Interviewer: The target is ATP synthase subunit delta from Oscillibacter sp., possibly just one domain of it, and the binder is a nanobody.

Target sequence: MKDAAKIYGEALYELARSEELDGQLLPQLRGAAELLTGAPEYQYILSSPAISKAERTGLLDQAFSGQVHPYVLNFMKILCEAGAIRLLPGCLRSYERRYDQDHNILKARAVTAVEMTQEQQEALRQKLSAVTGKTIRLTCRTDPDCLGGVRVEMDGQRLDGTVRRHLEDMNDLLSKAVF

Starting binder: QVQLQESGGGLVQAGGSLRLSCAASGNISRILTMGWYRQAPGKERELVASIDLAGRTKYADSVKGRFTISRDNAKNTVYLQMNSLKPEDTAVYYCAARVLIVRPGIIRAARTYDYWGQGTQVTVSS

Folding the sequences together gives this model.
């Protein structure tokens, strides 16, 4: 199931990239996945063998025609006809991973004990960019159990060991630079 | 755009049985739940039984074990088999449907039953 979502998502990405639509389709694919996630009854109908393929794809037309690029709509129909519409969130993740790789983007989440100021957040973003050589998309949150420094999470993976130490060393520099 | 037509009501002696039918037509692909409500004179309309697309059923406590709701997807028809009928079951029985709302950029389940049949009378004599 994860492998199938990767195959479908990367196929859509390759098509979109080849026509320079990859940036345009990303937010549309994200919006479609959010609508489906918020509509469990709709997903059930789209997956039901008691409903014909034509009726199911018609329901996709009703929700999405004129709302997304035809490539996104046709992609959802292909998933629906294959009984795989529930894979759409995974397809989005695979598409977005490829998009970020090709555009040198690294998404990072910073966890601190106290809320960072806007200036601290920008300083952290700049430091992460300098260390990684990538464009950083930074989000921030607080966790009172964070015992100092900055914990950074990337690509949904947790950072342990040596990586944590490296980022904790950067915390000292960030504190000095921001104030 | 969903039409519901009930049939099968009538007069029956206590302890007897009836089978109600509700045929759905029109824009039926959006139907999520079909149910039977009843309204006795001077009382509020109450849910008797419902069935969703997965075949999950709900019953009022007063009819559990005596009534069975079922669905024939090929005919778009819902049935209510009513056994061991009591005079207290005397009411007008209404078929109702709850639908999925699908519009450009909007997908949600309706919270209420928005489509109703005209009703069929069930009278149980003592």
């Amino acid at each position: 199931m994860k492998d199938a979502a990767k195959i479908y998502g990367e196929a859509l990405y390759e098509l979109a990239r080849s026509e320079e639509l990859d940036g345009q389709l990303l937010p549309q694919l994200r919006g479609a996945a959010e609508l489906l996630t918020g509509a469990p009854e709709y997903q059930y109908i789209l997956s039901s063998p008691a409903i014909s393929k034509a009726e199911r794809t018609g329901l996709l037309d009703q929700a999405f025609s004129g709302q997304v690029h035809p490539y996104v709509l046709n992609f959802m129909k292909i998933l629906c006809e294959a009984g795989a519409i529930r894979l759409l969130p995974g397809c989005l993740r695979s598409y977005e991973r490829r998009y970020d790789q090709d555009h040198n983007i690294l998404k990072a989440r910073a966890v601190t004990a106290v809320e960072m100021t806007q200036e601290q957040q920008e300083a952290l973003r700049q430091k992460l960019s300098a260390v990684t050589g990538k464009t950083i998309r930074l989000t921030c949150r607080t966790d009172p159990d964070c015992l100092g420094g900055v914990r950074v999470e990337m690509d949904g993976q947790r950072l342990d060991g040596t990586v944590r130490r490296h980022l904790e060393d950067m915390n000292d520099l960030l504190s000095k630079a921001v104030f | 755009q969903v039409q519901l037509q009930e049939s099968g009501g009538g007069l029956v002696q206590a302890g007897g049985s009836l089978r109600l039918s509700c045929a759905a037509s029109g824009n039926i692909s959006r139907i999520l739940t079909m149910g039977w409500y009843r309204q006795a004179p001077g009382k509020e309309r109450e849910l008797v039984a419902s069935i969703d697309l997965a075949g999950r059923t709900k019953y009022a406590d007063s009819v559990k074990g005596r009534f069975t709701i079922s669905r024939d997807n090929a005919k778009n028809t819902v049935y209510l088999q009513m056994n061991s009928l009591k005079p207290e079951d005397t009411a007008v029985y209404y078929c109702a449907a709850r639908v999925l709302i699908v519009r450009p950029g909007i997908i949600r389940a309706a919270r209420t039953y928005d489509y109703w049949g005209q009703g069929t009378q069930v009278t149980v004599s003592s």

What is the site like?

Designer: It is mostly helical, with the target's aromatic Y42, Y44 and F64 alongside its acidic E41. Numbering is sequential along each chain and follows no antibody scheme. All structures and binding effects here are computed, not measured.

Interviewer: The first step is A109N in the binder's CDR3, where alanine grazes target E41. Would you expect it to destabilise the complex?

Designer: Yes, the complex is likely much less stable, so the starting design stays. No reliable pose emerges to explain why.

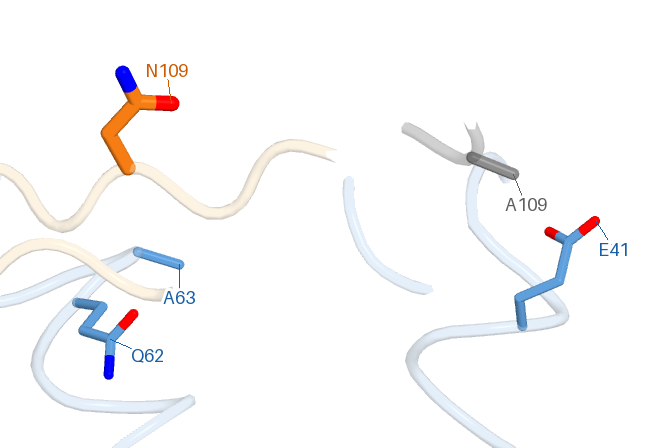
A109N overlaid on the earlier pose, with the old side chain gray, the new one orange and target E41, Q62 and A63 blue. These views use one predicted model apiece and draw its polar contacts as dashes; the text counts only contacts that most of the models share.

Interviewer: Next come A54D in CDR2, where alanine rests against target Y44, and R103Q in CDR3, where arginine brushes target Q62 and A63. Would you expect them to help the binder engage?

Designer: Yes, they should help, and both enter the running best. Binder D54 adds a hydrogen bond to target Y44, while Q103 keeps the arginine's faint contacts. That bond may contribute, but neither substitution is tested alone.

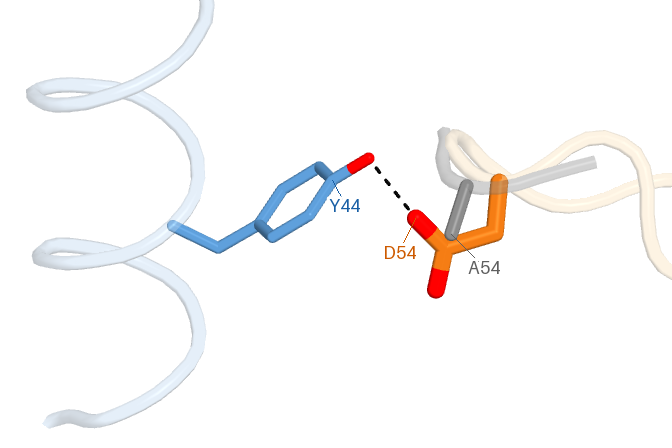
A54D with target Y44.

Interviewer: On this background, binder A109 still grazes target E41. Should A109N bind worse than the running best?

Designer: Yes, far worse by prediction. Again there is no dependable pose to interpret, and alanine stays.

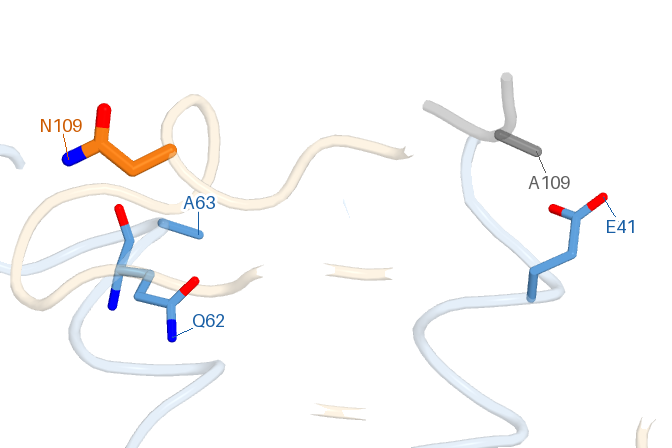
A109N overlaid on the earlier pose, with target E41, Q62 and A63.

Interviewer: G105 in CDR3 shares a backbone-to-backbone hydrogen bond with target A63. Any binding penalty from G105S?

Designer: Yes, a predicted penalty, so glycine stays. The bond survives, but the binder moves. Its S29 gains a hydrogen bond to target Q62, and its L32 and I106 meet target I45 and G31 respectively, while its I107 loses target A39, Y42 and A63. Adding a side chain probably disturbs the loop's fit.

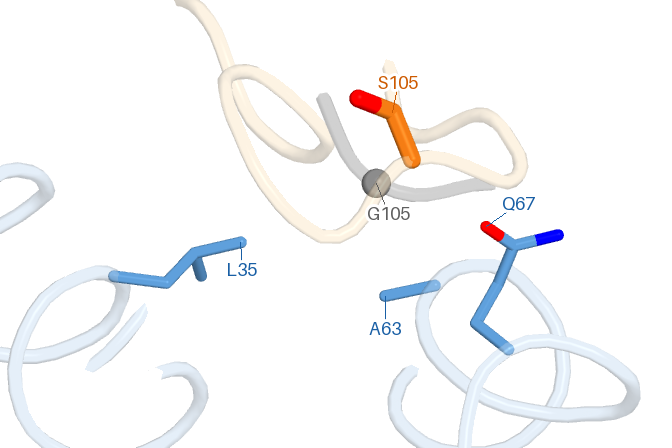
G105S with target L35, A63 and Q67.

Interviewer: I107 in CDR3 nestles among target A39, Y42, A63 and F64. True or false: I107L would outperform the running best.

Designer: False, it is predicted to underperform badly and is dropped. No convincing pose is found. Leucine is equally large but branches farther from the backbone, so shape probably matters in this hydrophobic patch.

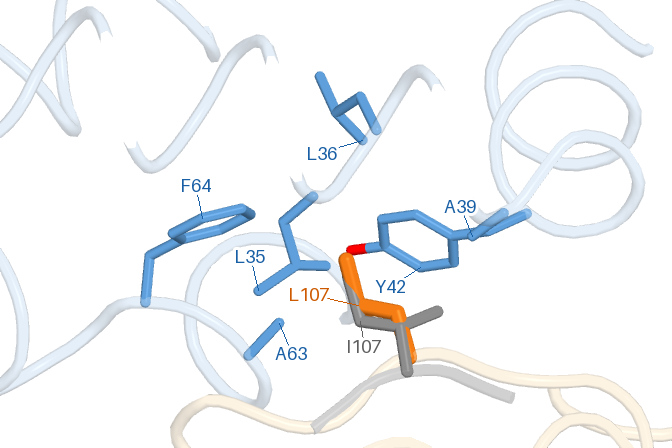
I107L with target L35, L36, A39, Y42, A63 and F64.

Interviewer: L100 in CDR3 lies against target E41 and Y42. Would you expect L100D to destabilise the complex?

Designer: Yes, likely severely, so leucine stays. The variant cannot be placed reliably. Aspartate presumably gives up nonpolar contact with target Y42 and brings negative charge near target E41.

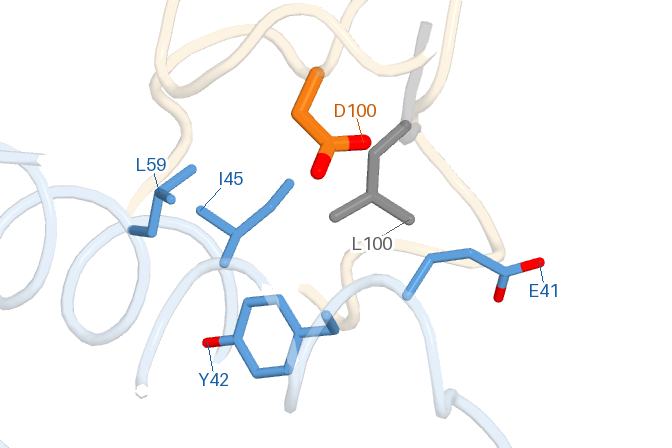
L100D overlaid on the earlier pose, with target E41, Y42, I45 and L59.

Interviewer: Would L100F, putting a ring beside the same target residues, help engagement?

Designer: No, it should hinder engagement greatly, and it is discarded. The pose is again uncertain. Hydrophobicity alone seems insufficient, and the ring may be too bulky.

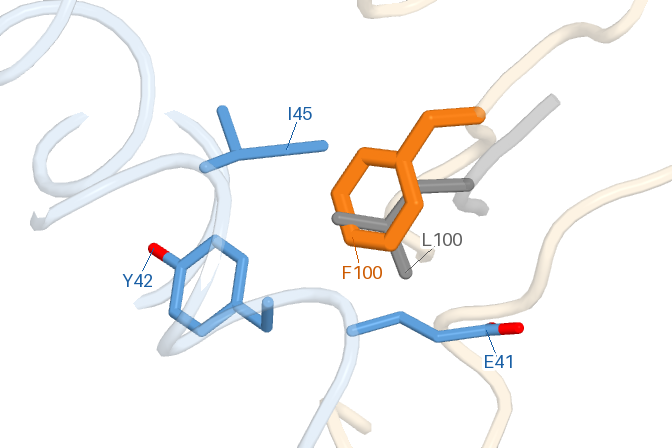
L100F with target E41, Y42 and I45.

Interviewer: Back to binder I107, among target A39, Y42, A63 and F64. Should I107M bind worse than the running best?

Designer: Yes, it is predicted to be far worse, and isoleucine stays. There is no trustworthy pose, but flexible, unbranched methionine may fill the patch less snugly.

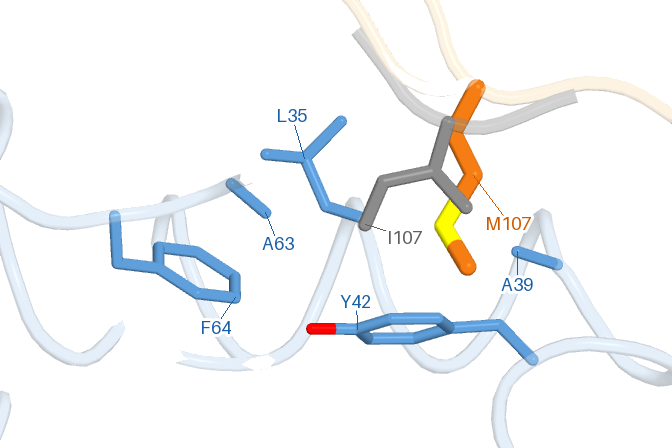
I107M overlaid on the earlier pose, with target L35, A39, Y42, A63 and F64.

Interviewer: This step pairs I107G, at that same patch, with S29K in CDR1, where serine touches target E55. Any binding penalty?

Designer: Yes, a large computed penalty, and neither is kept. No clear binding arrangement emerges. Losing the isoleucine side chain is a plausible cause, but the lysine's effect cannot be separated out.

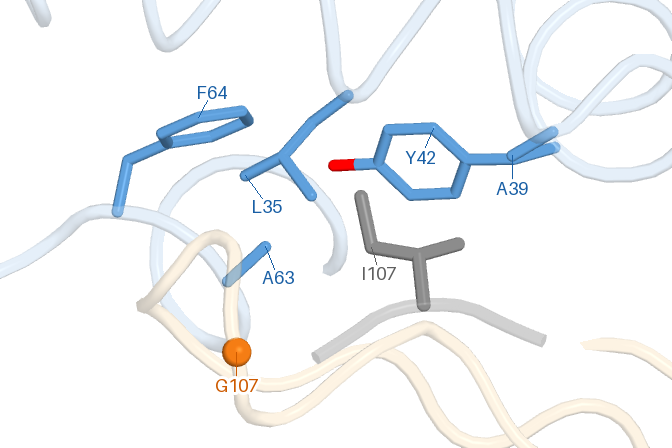
I107G overlaid on the earlier pose, with target L35, A39, Y42, A63 and F64.

Interviewer: L32 in CDR1 leans on target E41. True or false: L32A would outperform the running best.

Designer: False, it is expected to fall far short and is set aside. Alanine only skims target I45, and the binder repositions. Its S29 hydrogen-bonds to target Q62 and its R30 meets target I45 and I51, but its I107 leaves target A39, Y42 and A63. Bulk at position 32 may help keep CDR3 seated.

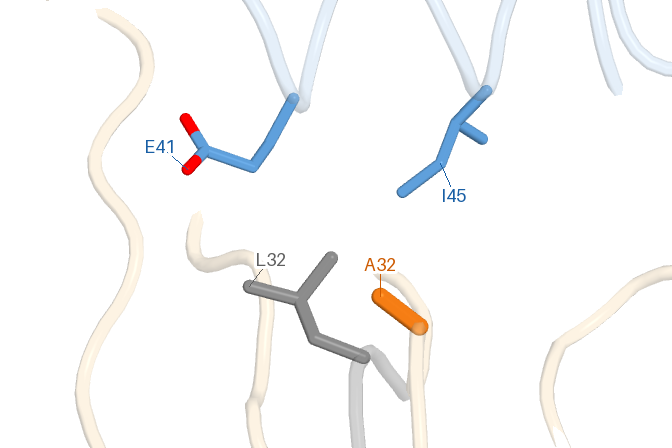
L32A with target E41 and I45.

Interviewer: Would you expect L32I, at the same contact with target E41, to destabilise the complex?

Designer: No, the complex is likely stabilised, and this becomes the running best. Isoleucine keeps the contact. Binder L53 gains contact with target E41 and a backbone hydrogen bond to target Y44, while binder D54 loses its hydrogen bond to that tyrosine. The altered branching may let CDR2 settle more favorably.

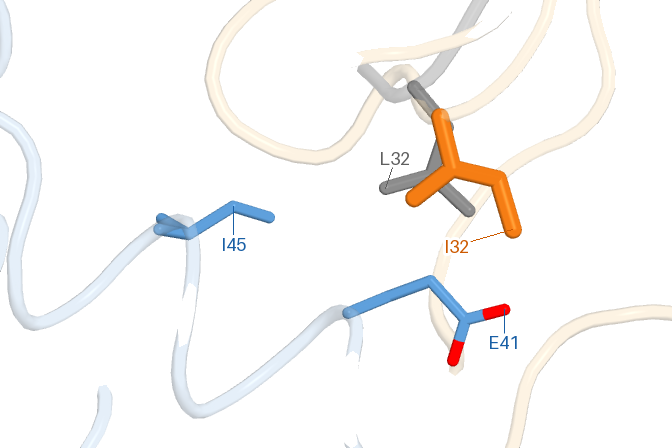
L32I with target E41 and I45.

Interviewer: Now I32R, at the binder position against target E41, comes with I107L, among target A39, Y42, A63 and F64. Would they help engagement?

Designer: No, they should hinder it greatly, and both are dropped. The pose is unresolved. I107L alone already fares badly on an earlier background, so this says little about arginine.

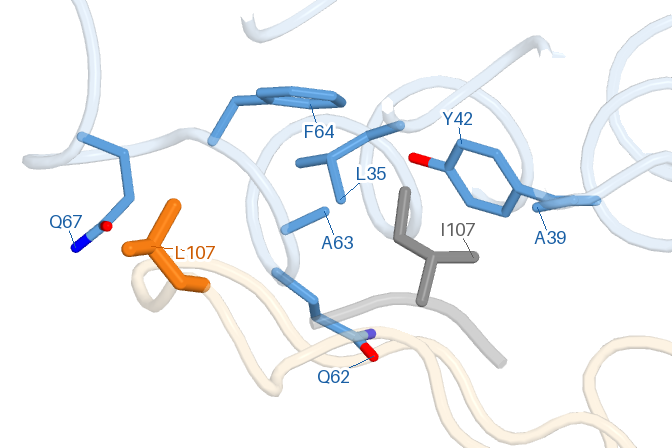
I107L overlaid on the earlier pose, with target L35, A39, Y42, Q62, A63, F64 and Q67.

Interviewer: Binder A109 still makes only faint contact with target E41. Should A109N bind worse than the current running best?

Designer: No, it is predicted to bind better and is carried forward. Asparagine now sits against target E41 and hydrogen-bonds to it, as suits an amide beside an acid, while binder L100 loses its contact there. Only L32I separates this from the previous A109N step, so that substitution apparently lets asparagine fit, though how is unclear.

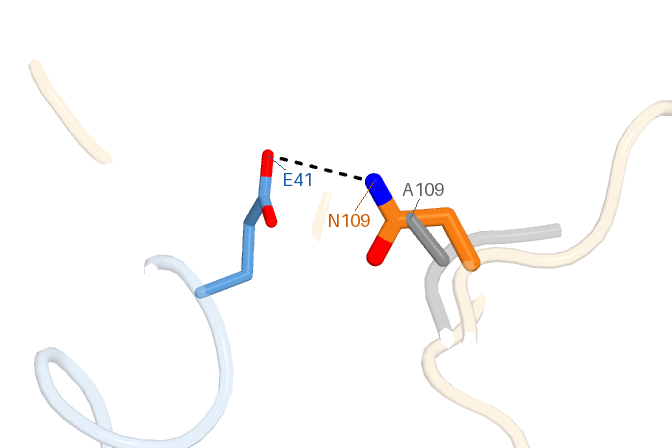
A109N with target E41.

Interviewer: Binder L100 now rests on target Y42. Any binding penalty from L100K?

Designer: Yes, a heavy predicted penalty, so leucine stays. No credible pose results. Despite target E41 nearby, lysine's charge probably suits this nonpolar contact poorly.

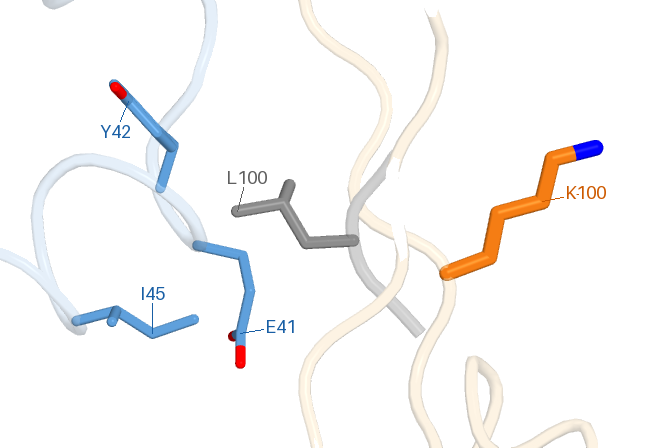
L100K with target E41, Y42 and I45.

Interviewer: L53 in CDR2 contacts target E41, Y44 and I45, with a backbone hydrogen bond to that tyrosine. True or false: L53T would outperform the running best.

Designer: False, it is modelled as far weaker and is not kept. The binder shifts, and threonine only brushes target Y44. It is probably too short and polar to span that surface.

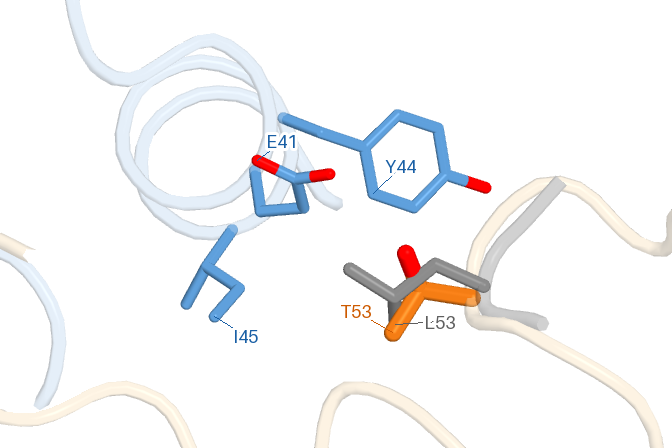
L53T with target E41, Y44 and I45.

Interviewer: Binder N109 touches and hydrogen-bonds to target E41. Would you expect N109Y to destabilise the complex?

Designer: Yes, likely by a wide margin, so asparagine stays. No pose is well supported, but tyrosine may be too large to reproduce the amide's bond.

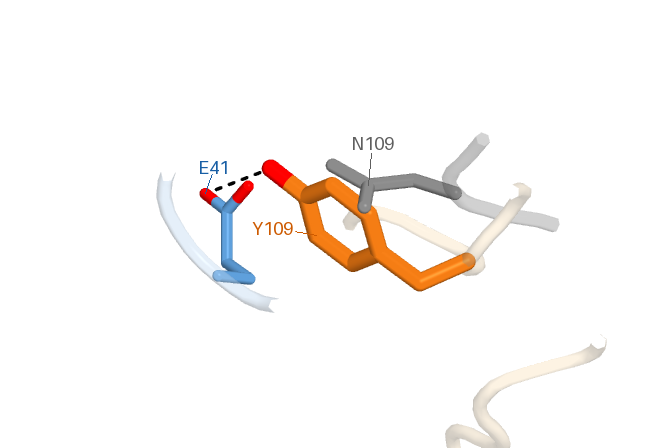
N109Y with target E41.

Interviewer: Which design is best overall?

Designer: The one carrying L32I, A54D, R103Q and A109N. It is predicted to bind far better than the start, with moderate confidence in its modelled interface.

Final binder: QVQLQESGGGLVQAGGSLRLSCAASGNISRIITMGWYRQAPGKERELVASIDLDGRTKYADSVKGRFTISRDNAKNTVYLQMNSLKPEDTAVYYCAARVLIVQPGIIRNARTYDYWGQGTQVTVSS

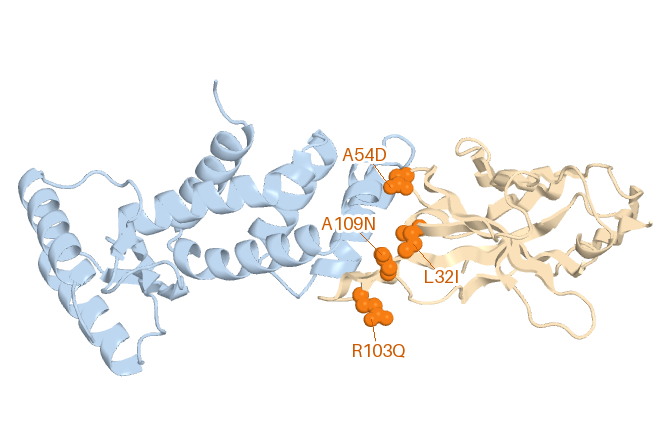
The final complex, with the target pale blue, the binder pale orange and side chains that differ from the start as orange spheres.

Interviewer: What does this target want from a binder?

Designer: The predictions favor precisely shaped aliphatic side chains: binder I107 among target A39, Y42, A63 and F64, binder L100 on target Y42, binder L53 across target E41, Y44 and I45, and binder I32 against target E41. They favor glycine at binder position 105, backbone-bonded to target A63, and asparagine at 109, bonded to target E41, though the asparagine helps only with binder I32 present. Binder R30, V102 and P104 also make contact, but their preferences are untested.

The predictions argue against charge or an aromatic ring at binder position 100, smaller side chains at 32 or 53, serine at 105, tyrosine at 109, and even conservative replacements for the isoleucine at 107.